# Edits to a nanobody designed against ribosomal protein bS6

The target was the bacterial small ribosomal subunit protein bS6.

Target sequence: MRKYEGMIIIDPKLEEEKIKEKIEDVKKIIEKKGKIEKIDEWGKRQLAYPIKKREEGYYLVIEFEADGSVIQDLRKHMDIGTDYLRYMFIRR

Starting nanobody, numbered sequentially along the chain: DVQLQASGGGSVQAGGSLRLSCVASQNISGLGYVGWYRQVPGSQRERVALIFDGLPAYAGSVEGRFTISRDNAKNSIYLQMNNLKPEDSAVYYCRAAGDDEYWGQGTQVTVSS

Predicted complex (target, then binder):
Amino acid sequence: MRKYEGMIIIDPKLEEEKIKEKIEDVKKIIEKKGKIEKIDEWGKRQLAYPIKKREEGYYLVIEFEADGSVIQDLRKHMDIGTDYLRYMFIRR
Amino acid sequence: DVQLQASGGGSVQAGGSLRLSCVASQNISGLGYVGWYRQVPGSQRERVALIFDGLPAYAGSVEGRFTISRDNAKNSIYLQMNNLKPEDSAVYYCRAAGDDEYWGQGTQVTVSS
Repeated sequence: MRKYEGMIIIDPKLEEEKIKEKIEDVKKIIEKKGKIEKIDEWGKRQLAYPIKKREEGYYLVIEFEADGSVIQDLRKHMDIGTDYLRYMFIRR
Repeated sequence: DVQLQASGGGSVQAGGSLRLSCVASQNISGLGYVGWYRQVPGSQRERVALIFDGLPAYAGSVEGRFTISRDNAKNSIYLQMNNLKPEDSAVYYCRAAGDDEYWGQGTQVTVSS
């Protein structure tokens, strides 16, 4: 198990309930093989440049411990469709 | 081993500006994450401004007032702080990360009303 930090930007045009679902999807993927330490929801923020024609994003930072394979599972999930505008994971 | 040296802090009156600098001892252009954090005594260190994968992001309390930038040619990370408020007083730490993470030693910012 290794410590990770993820920055995730969700489409701000989604309804609030759908944004919550997208956050829960991420949490469930992590919890299969890991443990969430902290979620820091920044909420809607201006983007420095447009992404997928959005000028805002719903930002969250998530700190977690997980098996190394969880990062690949997260990438696969977030690359499907357009609901996640951007993400990056770093090891701590 | 990468060392980060933070500087540029100081005392300023509310409404003023400061520019923080963070210089790395080695090339950090390959690290996709850089950021500035701040901490007041007795509190947890909080995220202030980040660049991740080329995208700047800001905490709500500083959005529109602070600007993060990096200059890979100078191995440096900057935080331009405008319209400073007493609530911005803290020790500011720079961070660079990828497969490993590195922290600066901090620089004190004090904003008086």

All structures and binding outcomes here were predicted by computation, and none was measured in an experiment.

(1) The first candidate carried the nanobody edits F52->M and A59->K, both in CDR2. F52 had rested on a largely hydrophobic patch formed by target M7, I9, R86, Y87 and M88, while A59 had only grazed target W42 and R45. Predicted affinity rose, and the candidate became the incumbent. M52 kept the same partners, and K59 lay against target W42. Nanobody Y33 gained contact with target M7 and M88, and nanobody D53 with M88, although nanobody L50 left M7. Flexible, nonpolar methionine plausibly suited the patch, but the gain could not be assigned to either edit alone.

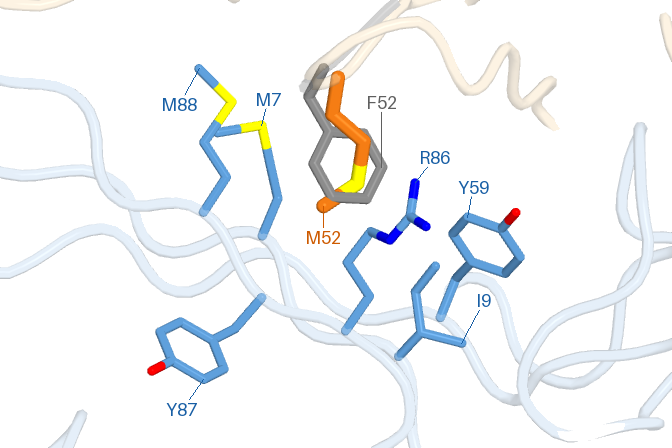
F52->M, with the old side chain in gray, the new one in orange and target M7, I9, Y59, R86, Y87 and M88 in blue. Each close-up shows one of several predicted models, with close polar atoms joined by dashes; a bond that most other predictions lack is treated as absent in the text.

(2) This candidate combined L55->H in CDR2 with E101->D in CDR3. L55 had leaned on Y49 and I51 in a target loop, and E101 on target R92. Predicted binding was essentially unchanged, so the incumbent stayed. H55 touched target L47, A48, Y49 and I51, forming hydrogen bonds to the A48 backbone and to Y49, and nanobody D53 gained a salt bridge with target R86. The shorter D101 hardly reached R92, and nanobody R47 lost its salt bridge with target D40. Gains at the loop may have been offset by losses elsewhere.

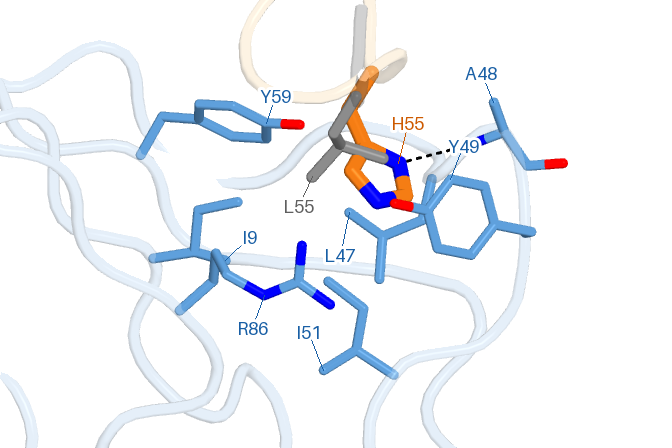
L55->H beside target L47, A48, Y49, I51 and R86.

(3) G98->M and D99->A altered adjacent CDR3 positions. G98 had made a backbone-to-backbone hydrogen bond with target R91, which D99 had only brushed. Predicted affinity fell sharply, and the incumbent was retained. The hydrogen bond disappeared, and neither new side chain found appreciable contact. Nanobody Y33 also lost target M88, and nanobody M52 lost target Y87. Glycine allows backbone shapes that other residues resist, so methionine may have distorted CDR3, though a contribution from D99->A could not be excluded.

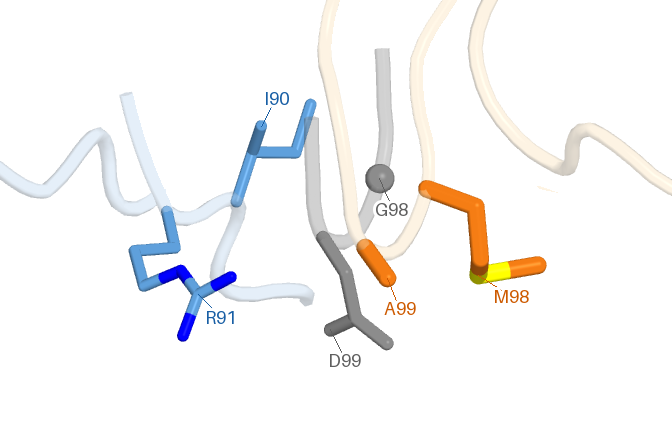
G98->M and D99->A near target I90 and R91.

(4) The edits A97->P and G98->L also fell in CDR3, where A97 had sat against target I90 and G98 had bonded to the backbone of target R91. Predicted binding was far weaker than the incumbent's. No reliable bound arrangement emerged, leaving no new contacts to interpret. Proline restricts the backbone, and leucine adds bulk where glycine has no side chain, so the pair may have kept CDR3 from lying along the end of the target strand.

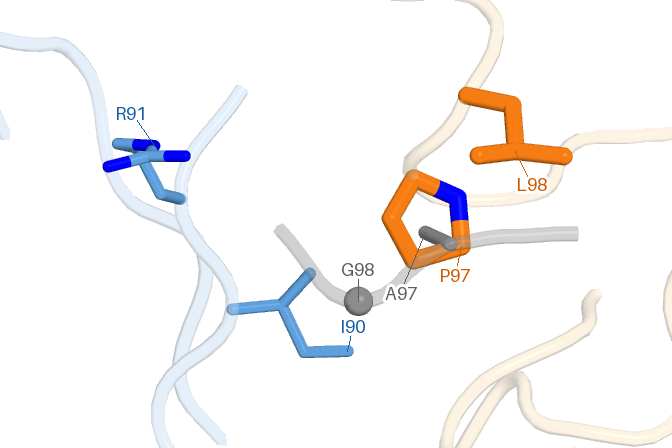
A97->P and G98->L near target I90 and R91.

(5) Two CDR2 leucines were replaced through L50->E and L55->I. L50 had contacted target W42, and L55 target Y49 and I51. The pair was expected to reduce affinity greatly and was not carried forward. The nanobody could not be placed on the target with confidence. A carboxylate would be costly to bury against a tryptophan ring, which made L50->E a plausible cause, although the altered branching of isoleucine may have added to the loss.

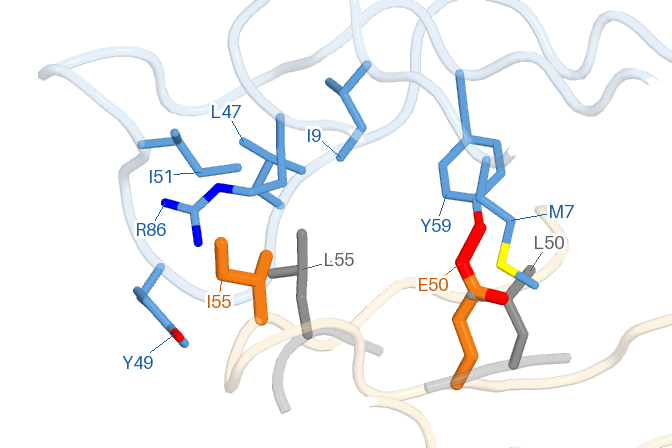
L55->I and L50->E, with target M7, I9, L47, Y49, I51, Y59 and R86.

(6) Y33->N in CDR1 was tested with K59->M in CDR2. The Y33 ring had spanned target M7, M88 and I90, and K59 had touched target W42. Predicted affinity was much lower, and the incumbent stood. The modelled complex was too uncertain to read. Small, polar asparagine probably could not cover the nonpolar surface as tyrosine had, whereas methionine seemed a milder change beside W42, but the two effects were not separated.

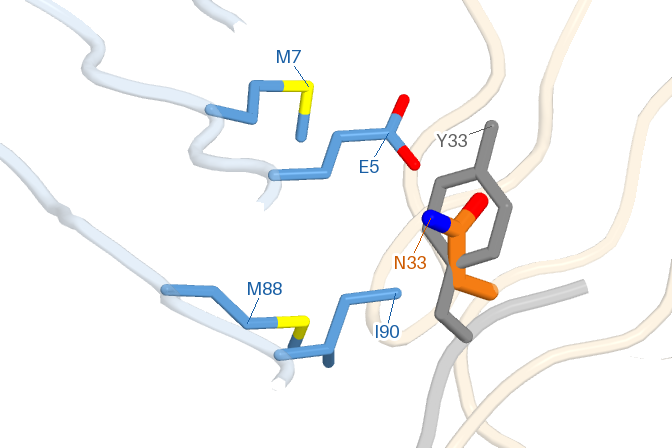
Y33->N with target E5, M7, M88 and I90.

(7) Here L55->S in CDR2 accompanied A97->G in CDR3. L55 had lain against target Y49 and I51, and A97 against target I90. A large fall in predicted affinity followed, leaving the incumbent in place. S55 formed a hydrogen bond to the backbone of target A48 but gave up the leucine's packing, and G97 scarcely met I90. Nanobody R47 lost salt bridges with target D40 and E63, while nanobody Y37 gained a hydrogen bond to target E5. The new polar contacts apparently did not make up for the lost packing and charge pairs.

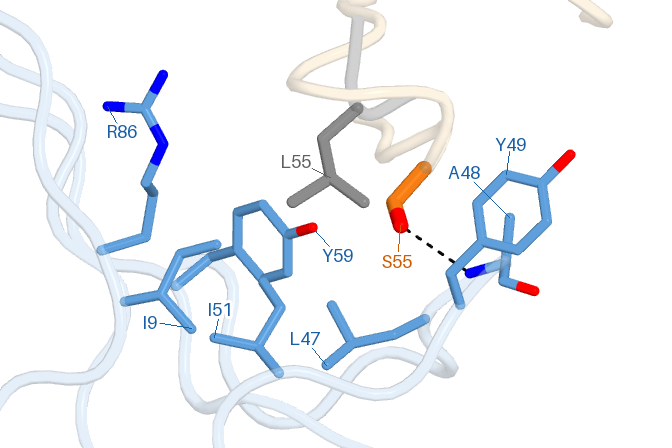
L55->S beside target L47, A48, Y49 and I51.

(8) This candidate made two charge-preserving edits, D53->E in CDR2 and R95->K in CDR3. D53 had touched target M88, and R95 had formed a salt bridge with target E5. Predicted binding weakened severely, and neither edit was kept. No dependable structure of the complex was obtained. Lysine lacks arginine's broad hydrogen-bonding head, and glutamate holds its charge farther out than aspartate, so side-chain geometry may have mattered as well as charge.

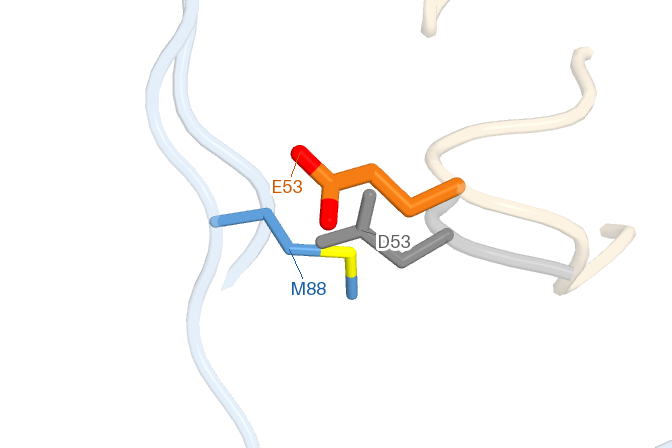
D53->E next to target M88.

(9) P56->G in CDR2 was paired with G98->Y in CDR3. P56 had rested on target A48, and G98 had hydrogen-bonded to the backbone of target R91. Relative to the incumbent, which was retained, predicted affinity was far lower. The binding position was left unresolved. Removing proline could have loosened CDR2, and tyrosine could have crowded CDR3. The latter reading agreed with candidates 3 and 4, in which G98 had also been given a large side chain.

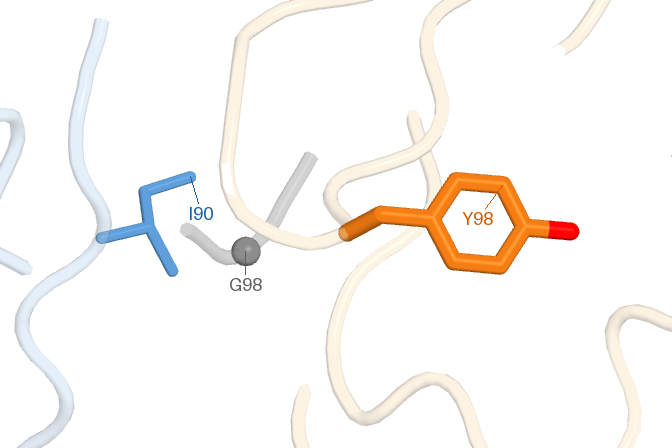
G98->Y near target I90.

(10) The next edits were L55->I in CDR2 and D100->G in CDR3. L55 had contacted target Y49 and I51, whereas D100 had made only marginal contact with target R91. Predicted binding was weaker, and the incumbent held. I55 kept Y49 but exchanged I51 for target M7 and R86. G100 remained peripheral, and neighboring nanobody E101 lost target R92. Isoleucine may have fitted the target loop less well, or glycine may have loosened CDR3. The loss was smaller than in candidate 5, which shared L55->I, adding to the suspicion on L50->E there.

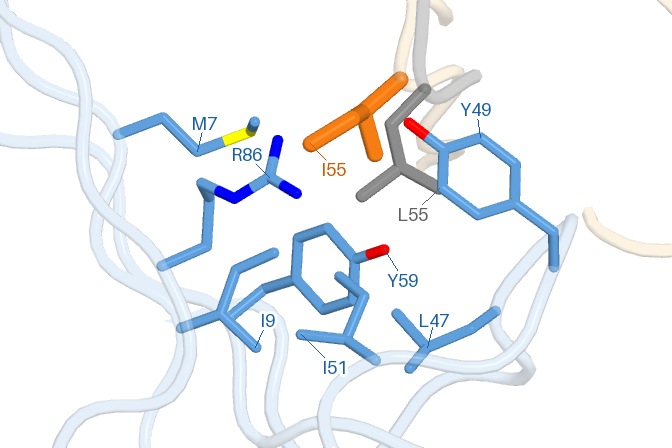
L55->I with target M7, L47, Y49, I51 and R86.

(11) The same positions received L55->N and D100->R, again replacing the leucine on target Y49 and I51 and the aspartate at the fringe of target R91. These edits were expected to enhance affinity, and the candidate became the incumbent. N55 lay against target L47 and Y49 and hydrogen-bonded to the backbones of A48 and Y49. Nanobody D53 traded contact with target M88 for a salt bridge with R86, and nanobody A57 met target W42. R100 hardly engaged the target, and the bond between nanobody G98 and target R91 was lost. Asparagine probably helped by combining packing with backbone hydrogen bonds, as histidine had done in the neutral candidate 2 and serine had not in candidate 7. Its effect was not isolated from that of R100.

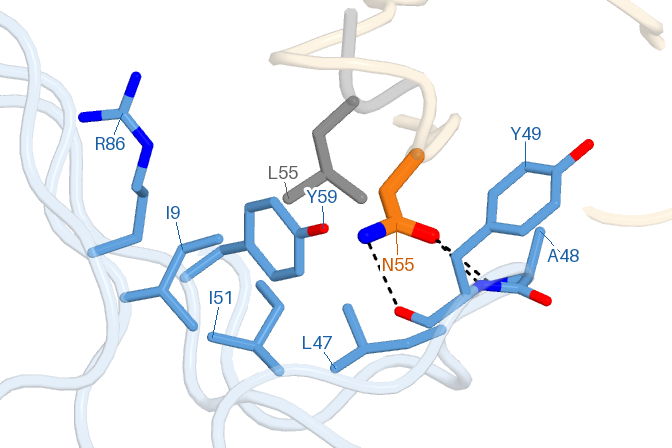
L55->N beside target L47, A48, Y49, I51 and R86.

(12) M52->F and K59->A restored the starting residues at two CDR2 positions. M52 had covered target M7, I9, R86, Y87 and M88, and K59 had touched target W42. Predicted affinity was higher, making this the new incumbent. F52 and A59 kept those same partners, and nanobody D99 gained a backbone-to-backbone hydrogen bond with target R91. The contacts did not explain why the opposite exchange had been favorable in candidate 1. The preference may have depended on N55 and R100, or reflected variability in the predictions.

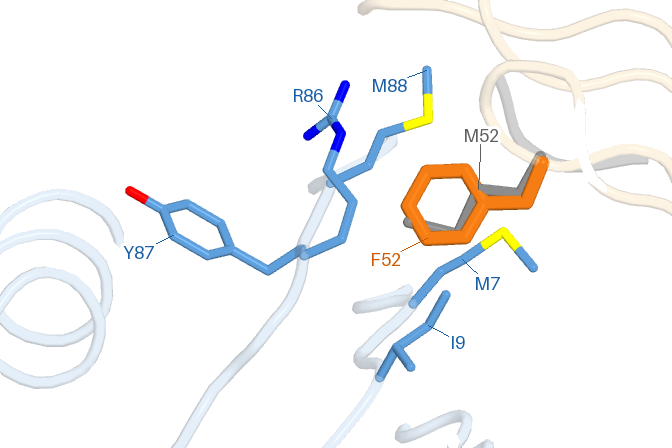
M52->F with target M7, I9, R86, Y87 and M88.

(13) Y33->S in CDR1 and Y58->G in CDR2 replaced two tyrosines. Y33 had lain on target M7 and M88, and the Y58 backbone had hydrogen-bonded to target R45. Predicted affinity dropped steeply, so the incumbent remained. There was no trustworthy binding pose to inspect. Serine would cover less of the methionines, echoing candidate 6. Glycine could in principle keep a backbone bond, but might have made that stretch of CDR2 too mobile.

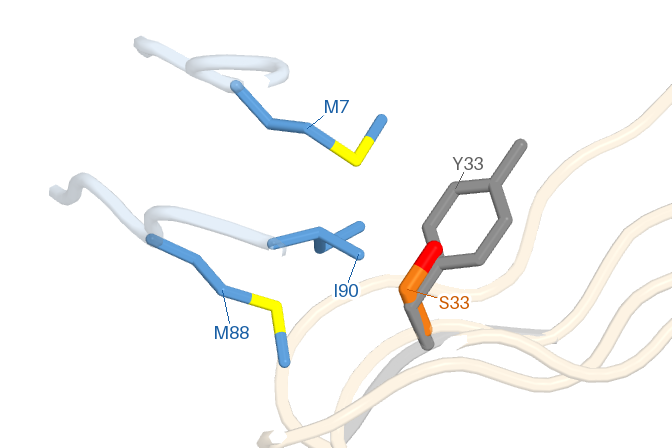
Y33->S, with the variant laid onto the earlier design's pose, near target M7, M88 and I90.

(14) Y33->S was next combined with N55->G. Y33 had contacted target M7 and M88, while N55 had packed against target L47 and Y49 and bonded to the loop backbone. The result was much weaker predicted binding, and the incumbent was kept. S33 still touched both methionines, but G55 lost the packing and hydrogen bonds. Nanobody F52 left target R86, nanobody D99 lost its bond to target R91, and nanobody R47 came near the like-charged target K38. Losing hold of the target loop probably contributed, though serine's smaller surface may also have mattered.

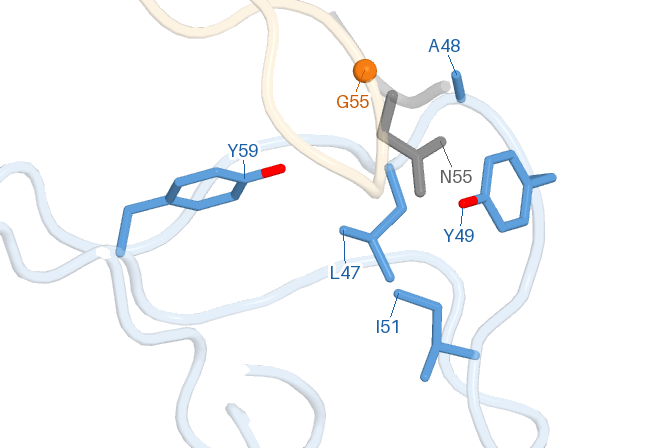
N55->G beside target L47, A48, Y49, I51 and Y59.

(15) This candidate carried F52->D in CDR2 and G98->T in CDR3. F52 had covered the patch around target M7, I9 and M88, whereas G98 now only skirted target M88, F89 and I90. Predicted affinity fell a long way below the incumbent's. D52 formed a salt bridge with target R86 but abandoned the rest of the patch. T98 made little contact, and the bond from nanobody D99 to target R91 vanished. The charge pair likely could not replace the hydrophobic packing, and threonine may have disturbed the CDR3 backbone.

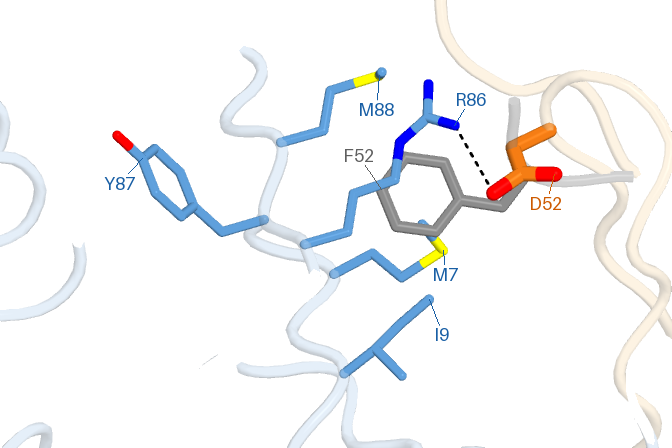
F52->D with target M7, I9, R86, Y87 and M88.

(16) G32->L in CDR1 was introduced with F52->R in CDR2. G32 had been in faint contact with target M88, and F52 had rested on target M7, I9, R86, Y87 and M88. The edits were expected to reduce affinity substantially, and the incumbent was unchanged. No well-defined complex was predicted. Arginine would bring a positive charge onto a mostly nonpolar patch beside target R86, and leucine may have crowded CDR1, so either could have been responsible.

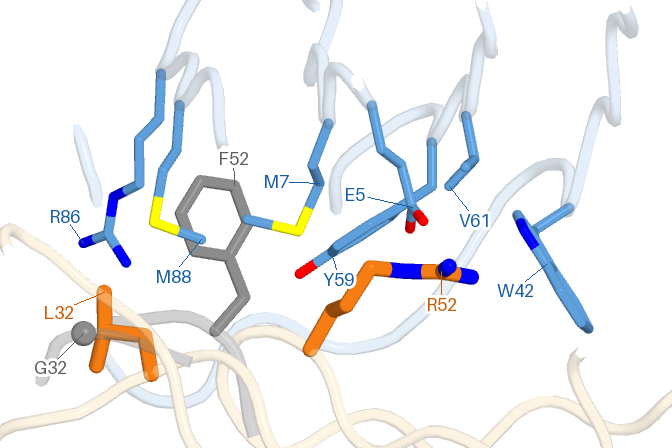
F52->R and G32->L, with target E5, M7, W42, Y59, V61, R86 and M88.

Candidate 12 was the best design overall. It differed from the start only by L55->N and D100->R, its modelled interface was confident, and its predicted binding was far stronger.

Final sequence: DVQLQASGGGSVQAGGSLRLSCVASQNISGLGYVGWYRQVPGSQRERVALIFDGNPAYAGSVEGRFTISRDNAKNSIYLQMNNLKPEDSAVYYCRAAGDREYWGQGTQVTVSS

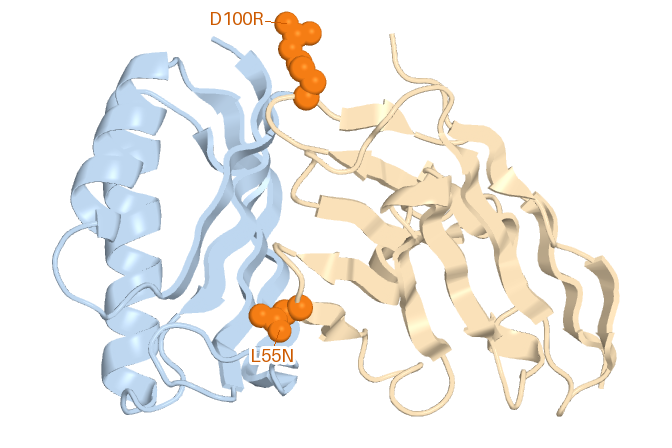
The final complex, with the target in pale blue, the nanobody in pale orange and the side chains that differ from the start as orange spheres.

Because edits came in pairs, the preferences at single positions remained inferences. The predictions favored a sizable nonpolar side chain, phenylalanine or methionine, at nanobody position 52 over target M7, I9 and M88, with nanobody Y33 alongside and L50 on target W42. At nanobody position 55 they favored asparagine, which both packed on the target's L47–Y49 loop and bonded to its backbone. The best design also paired nanobody R47 with target E5 and D40, nanobody R95 with target E5, and nanobody D53 with target R86. In CDR3, it kept A97 on target I90 and glycine at position 98, while R100 showed no clear benefit of its own and sat near the like-charged target R91. The predictions argued against charge at nanobody positions 50 and 52, small polar replacements for Y33, serine, glycine or isoleucine at position 55, and adding a side chain at position 98.